# Antibody substitutions at a charged surface of a RelE/StbE toxin

A surface that mixes basic, acidic and hydrophobic side chains poses an awkward problem: a binder must cover the nonpolar patches while compensating the polar groups it strips of water. Here that surface spans helices, strands and loops of a bacterial addiction module toxin of the RelE/StbE family, and the binder is an antibody Fv.

Target sequence: MSFALVTTQHFERRARKFLRKHPDLRQALRDTLDGLCRDPFQPKLKLHPLSGNLGGVQAVSVTYSYRVTLLVRVTEQEIVLLDIGTHDEVYR

Starting design: VH: QVQLVQSGAEVKKPGASVKVSCKAFGYNFNRLDMHWVRQAPGQGLEWVGWIDPSIGDTNYAQKFQGRVTMTRDTSISTAYMELSRLRSDDTAVYYCARYSSGSPALDIWGQGTMVTVSS VL: DIQMTQSPSSVSASVGDRVTIACRASESIGTILNWYQQRPGKAPQLLIYAASNLQSGVPSRFSGSGSGTDFTLTINSLQPEDFATYYCQQNYGDPFTFGGGTKLEIK

This is the structural model for those sequences.
Amino acid sequence: MSFALVTTQHFERRARKFLRKHPDLRQALRDTLDGLCRDPFQPKLKLHPLSGNLGGVQAVSVTYSYRVTLLVRVTEQEIVLLDIGTHDEVYR
Amino acid sequence: QVQLVQSGAEVKKPGASVKVSCKAFGYNFNRLDMHWVRQAPGQGLEWVGWIDPSIGDTNYAQKFQGRVTMTRDTSISTAYMELSRLRSDDTAVYYCARYSSGSPALDIWGQGTMVTVSS
Amino acid sequence: DIQMTQSPSSVSASVGDRVTIACRASESIGTILNWYQQRPGKAPQLLIYAASNLQSGVPSRFSGSGSGTDFTLTINSLQPEDFATYYCQQNYGDPFTFGGGTKLEIK
């Protein structure tokens, strides 16, 4: 049931930018990433596909205002982290 | 509708500089990275670099480091790429393309700007 | 840098044929691999992102597969508008790199 998190250089850059702007959300982000490792399907993460991206990129909530986008690779038990930001920033 | 519109063709002599513009329409320019990709005549695609329009951060391919400068003007939703000390092998079509993490790809491209460097 | 090797460099085919184009990465890139179509004199257009997902508006005769280092683009039942050059591209890390291209020509 455990999933490994895999990043891209884009995600790492976006996460650093996010945490500089929102230092108070560091624990919320850590909790989200820890939750993804345990079970990305748990209801409080609100995993859902992006509009128009069936079978591809999905999003989970960090807070009600902020999302992480990702790819879930169930067979490999990996999650590829793609981006972080507000709904408008990541759903474009 | 989302589109990127680039400045017109340029003819330059070796040693000169060129500055290509890319104006964005139909989306929030500040939210998505802008990439630049070039294509020499009859050749493949070569990545030049990106700019984050919101803060002005850049990253360039090593072969262009020291010769390329990417900038933007957020008030007119326009990105710029300047290439200096031009030489004949810089002759290419230069494209801007936006990066969308929703389809983690270069999903919208400009029409291209031909830059010809002739002695 | 992650090198992308594309084969074949060109292929001749007829309308209605099935064509497969291969792309290999020099190291594992997961599924962070895109395919672009470039018609003569035009900018590239995104066809497939994240190895297997069709971009909006792309016909279903296009499909992509693969993960890790080996990827394929398949075009079923070629149409006249499909004669173009196709590029794979990785965006797992900077610099983004492209395959050398595959020119698809009418037989």

All structures and effects on binding described here are computed predictions, not laboratory measurements. Each variant is compared with the reference, the best design up to that point. Binder residues are labelled VH or VL and numbered sequentially along each chain, not by an antibody scheme.

## VH D33->S

The VH D33->S variant is predicted to associate far less readily than the reference, and is set aside. In CDR-H1, the aspartate forms a salt bridge with R13 on a target helix. Serine is shorter and neutral, and the complex no longer settles into a reliable arrangement, perhaps because so small a side chain offers that helix neither charge nor much surface.

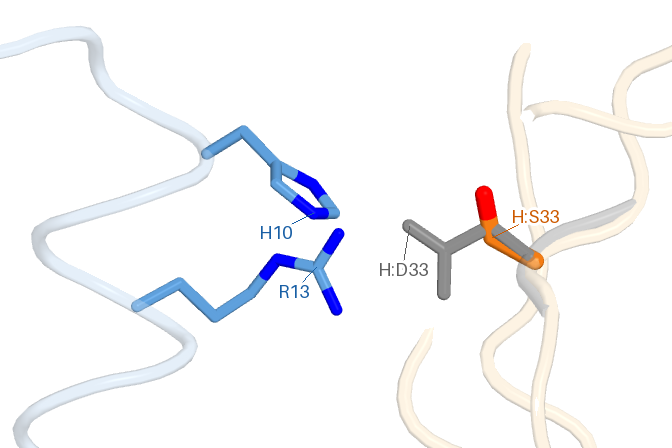
VH D33->S is laid onto the reference pose near target H10 and R13, with the old side chain gray, the new one orange and target residues blue. Here and below, any dashes link polar atoms that lie close in one sampled model; the text counts only contacts that most of the models share.

## VL G93->N

Swap in VL G93->N and the Fv ends up a stronger predicted binder, becoming the reference. This CDR-L3 position only grazes target Q9 with either residue. The gains lie elsewhere: VL D94 settles against Q9, and VL Y49 hydrogen-bonds to the backbone of target G55. Replacing a flexible glycine may help indirectly by steadying the loop.

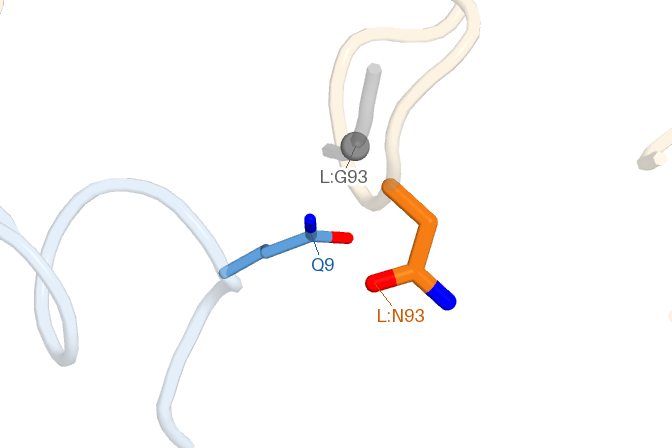
VL G93->N is shown beside target Q9.

## VH S101->V

For VH S101->V, the model predicts severely impaired binding, so serine stays. This CDR-H3 residue rests against D83 on a target strand and hydrogen-bonds to it. Valine keeps the contact but has no hydroxyl, probably leaving a carboxylate covered without a partner. New interactions from VH R31 to target E89 and VL N93 to target Q9 do not compensate.

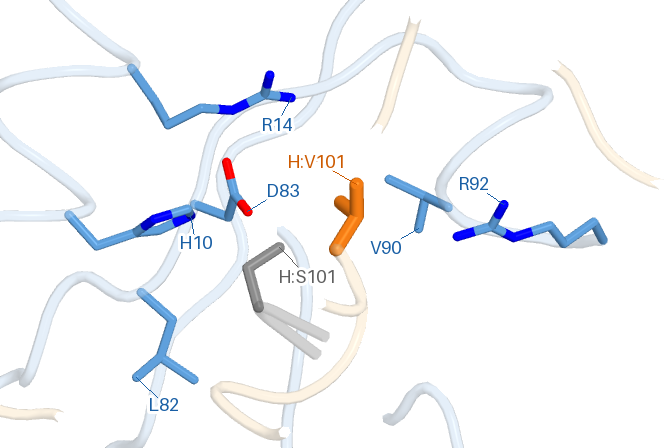
VH S101->V is shown among target H10, R14, L82, D83, V90 and R92.

## VH L32->R + VH D33->H

With VH L32->R + VH D33->H, the computed interface is far worse than that of the reference, and neither substitution is kept. Within CDR-H1, the leucine has no consistent target contact, while the aspartate pairs with target R13. The variant cannot be placed reliably. Adding a positive charge and removing a negative one near target arginines may be unfavorable, but the two effects cannot be separated.

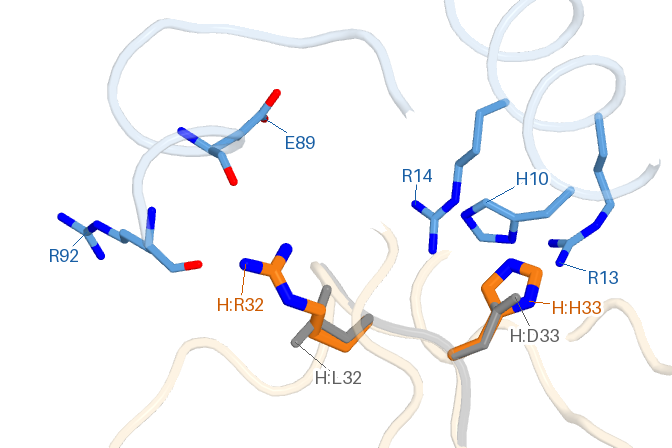
VH L32->R + VH D33->H is laid onto the reference pose near target H10, R13, R14, E89 and R92.

## VL D94->T

After VL D94->T, the Fv is expected to bind more loosely, and aspartate remains. This CDR-L3 position keeps its backbone hydrogen bond to target Q9, but trades packing against Q9 for a further hydrogen bond. Meanwhile VH R98 comes close to target R92. Either the lost packing or that meeting of positive charges could outweigh the new bond.

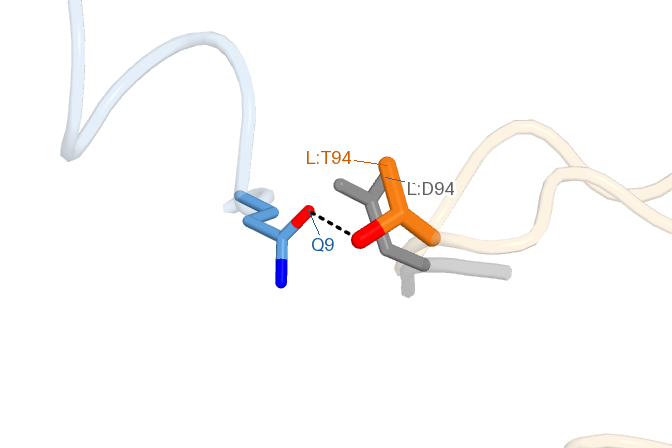
VL D94->T is shown beside target Q9.

## VL S56->Q

If VL S56->Q is tested, it is predicted to come out about level with the reference, so it is not carried forward. The CDR-L2 serine scarcely reaches N53 in a target loop, whereas glutamine lies against it and makes a hydrogen bond. That gain may only repay the cost of ordering and desolvating a longer side chain.

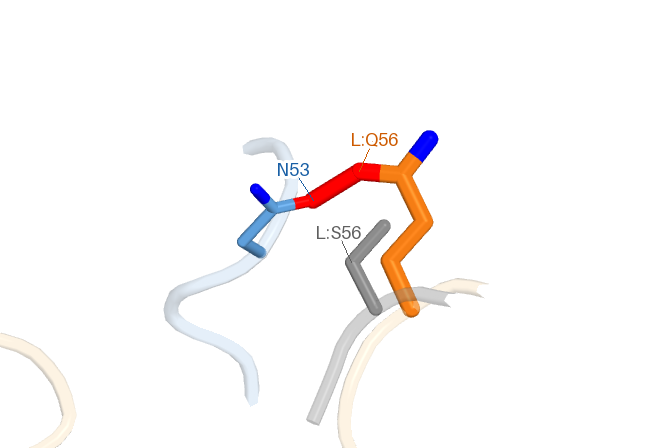
VL S56->Q is shown beside target N53.

## VH D52->Y + VL Y49->R

The VH D52->Y + VL Y49->R variant associates far less readily in the model and is dropped. In the reference, the CDR-H2 aspartate bridges target R13 and K17, and the framework tyrosine hydrogen-bonds to the backbone of target G55. Losing the salt bridges is a plausible cause, but with paired substitutions and no trustworthy structure, neither can be singled out.

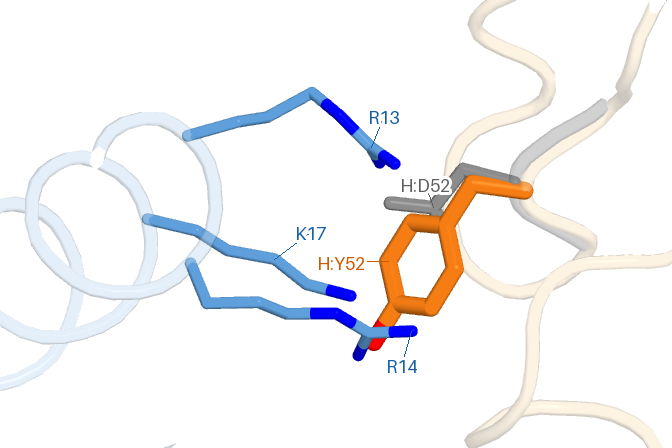
VH D52->Y is laid onto the reference pose near target R13, R14 and K17.

## VH D52->G + VL L54->Y

Swap in VH D52->G + VL L54->Y and the Fv ends up a much weaker predicted binder, leaving the reference unchanged. Glycine removes the carboxylate serving target R13 and K17, and the binding geometry becomes uncertain. The CDR-L2 leucine has no persistent target contact, so suspicion falls on the glycine, although the tyrosine may contribute.

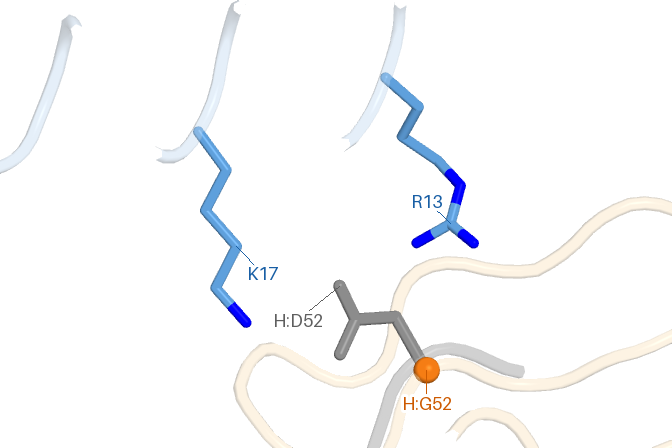
VH D52->G is shown with target R13 and K17.

## VH S54->Y

The model returns impaired binding for VH S54->Y, which is not kept. The CDR-H2 serine hydrogen-bonds to target K17, while tyrosine finds no stable contact. Both carry a hydroxyl, but the ring presumably holds it too far out to meet the lysine.

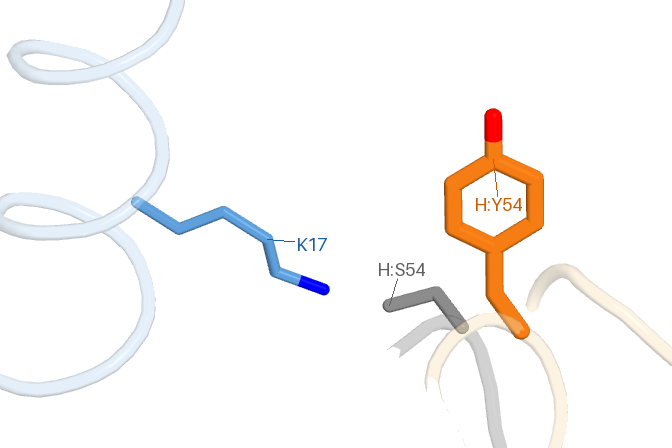
VH S54->Y is shown beside target K17.

## VH I55->D

VH I55->D gives a better computed interface and becomes the reference. Isoleucine makes no lasting target contact from this CDR-H2 position, but aspartate forms a salt bridge with target K17. VH D57 also closes against K17 and pairs with its charge, while VH S54 loses its hydrogen bond there. Surrounding the lysine with carboxylates appears to be worth that trade.

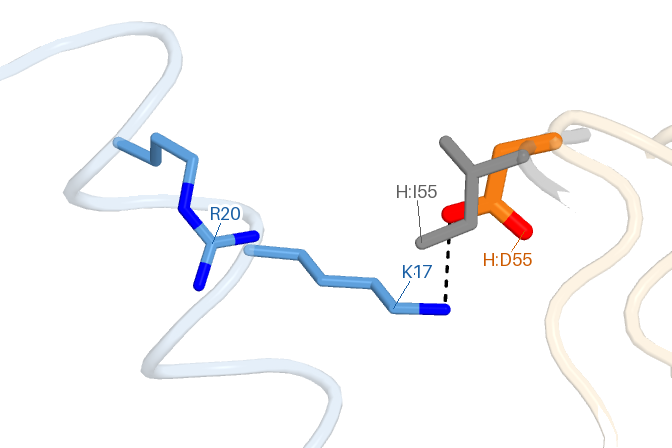
VH I55->D is shown with target K17 and R20.

## VH D52->S

After VH D52->S, binding is predicted to be looser, so aspartate is retained. Serine only brushes target R13 and K17, losing both salt bridges, and VH D57 no longer lies against K17. This substitution isolates the position and suggests that its carboxylate matters even with other acidic residues nearby in CDR-H2.

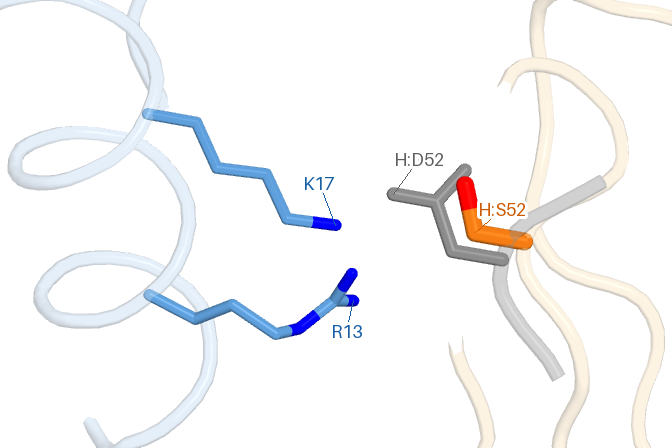
VH D52->S is shown with target R13 and K17.

## VL G30->S

If tested, VL G30->S is expected to come out ahead, and it joins the reference. Glycine in CDR-L1 makes only glancing contact with target R73, whereas serine hydrogen-bonds to E78 on a target strand. A small hydroxyl seems well suited to reaching that carboxylate, and the gain comes despite VH D57 losing its packing against target K17.

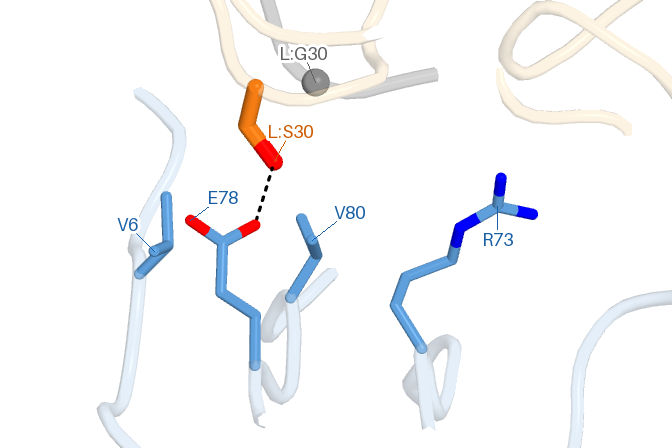
VL G30->S is shown among target V6, R73, E78 and V80.

## VH R31->K

The VH R31->K variant is predicted to associate about as readily as the reference, and arginine stays. From CDR-H1, arginine lies against target D88 and E89 and hydrogen-bonds to the D88 backbone, but sits near the like charge of target R92. Lysine keeps the E89 contact and forms a salt bridge there, while VH D57 regains its packing on target K17. The exchanges apparently balance.

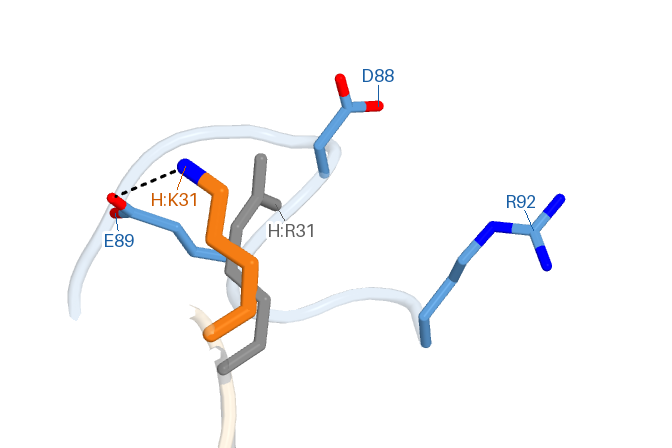
VH R31->K is shown with target D88, E89 and R92.

## VH L32->Y + VL Y92->L

Swap in VH L32->Y + VL Y92->L and modelled binding strengthens, so both enter the reference. The new CDR-H1 tyrosine just reaches target R92, where leucine has no regular contact. In CDR-L3, the new leucine preserves the main-chain hydrogen bond with target Q9 but shifts the packing from target V6 to T8, which loses its contact with VL I32. These modest changes do not clearly explain the gain, and neither substitution can take sole credit.

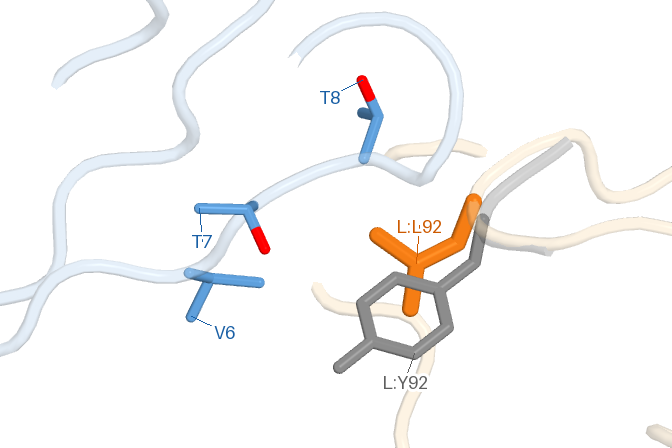
VL Y92->L is shown with target V6, T7 and T8.

## VH D33->F

For VH D33->F, the model predicts essentially unaltered binding, and the reference stands. Aspartate here hydrogen-bonds to target H10 and pairs with target R13. Phenylalanine gives up both interactions, and VH D52 also loses its bridge to R13, but the ring lies against H10. That packing may compensate in a way serine cannot, although the serine variant has a different background.

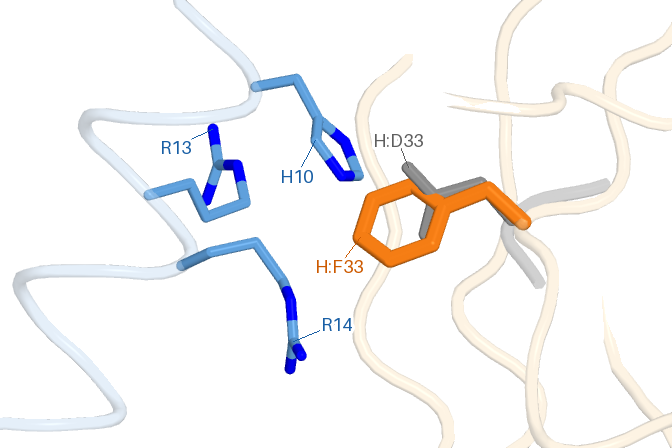
VH D33->F is shown with target H10, R13 and R14.

## What this surface asks of a binder

The best design carries VH L32->Y + VH I55->D + VL G30->S + VL Y92->L + VL G93->N. It is predicted to bind far better than the start, with a confidently modelled interface.

Final design: VH: QVQLVQSGAEVKKPGASVKVSCKAFGYNFNRYDMHWVRQAPGQGLEWVGWIDPSDGDTNYAQKFQGRVTMTRDTSISTAYMELSRLRSDDTAVYYCARYSSGSPALDIWGQGTMVTVSS VL: DIQMTQSPSSVSASVGDRVTIACRASESISTILNWYQQRPGKAPQLLIYAASNLQSGVPSRFSGSGSGTDFTLTINSLQPEDFATYYCQQNLNDPFTFGGGTKLEIK

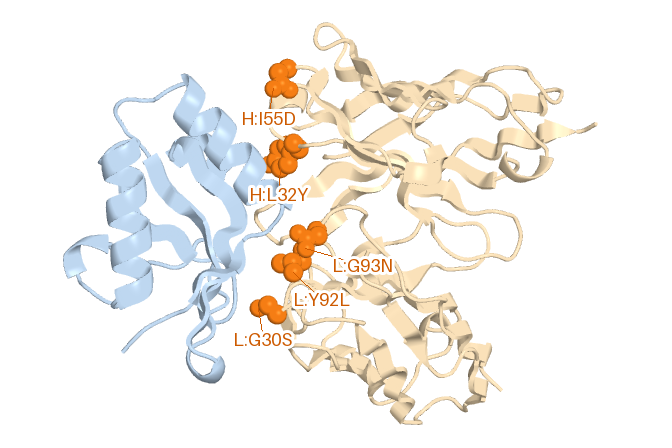
The whole final complex is shown with the target pale blue, the binder pale orange and side chains that differ from the start as orange spheres.

The predictions favor an acidic CDR-H2 facing the target's basic helix, with VH D52 bridging target R13 and K17, and VH D55 and VH D57 joining it at K17. Aromatic VH W50 and VH Y99 cover target R13 and H10, respectively. VH position 33 accepts either aspartate or phenylalanine, and VH position 31 either arginine or lysine.

Along the strands, they favor small hydroxyls facing acids: VH S101 at target D83, and VL S30 at target E78 and, in the final model, R73. Nonpolar VH P104, VL I32 and VL L92 cover target L82, V80 and T8, respectively. CDR-L3 holds target Q9 through backbone hydrogen bonds, with VL N93 preferred to glycine and VL D94 to threonine.

The predictions argue against removing the carboxylate of VH D52, shrinking VH D33 to serine, or combining arginine and histidine at VH positions 32 and 33. They also disfavor valine at VH position 101 and tyrosine at VH position 54, where added bulk replaces a well-placed serine hydroxyl.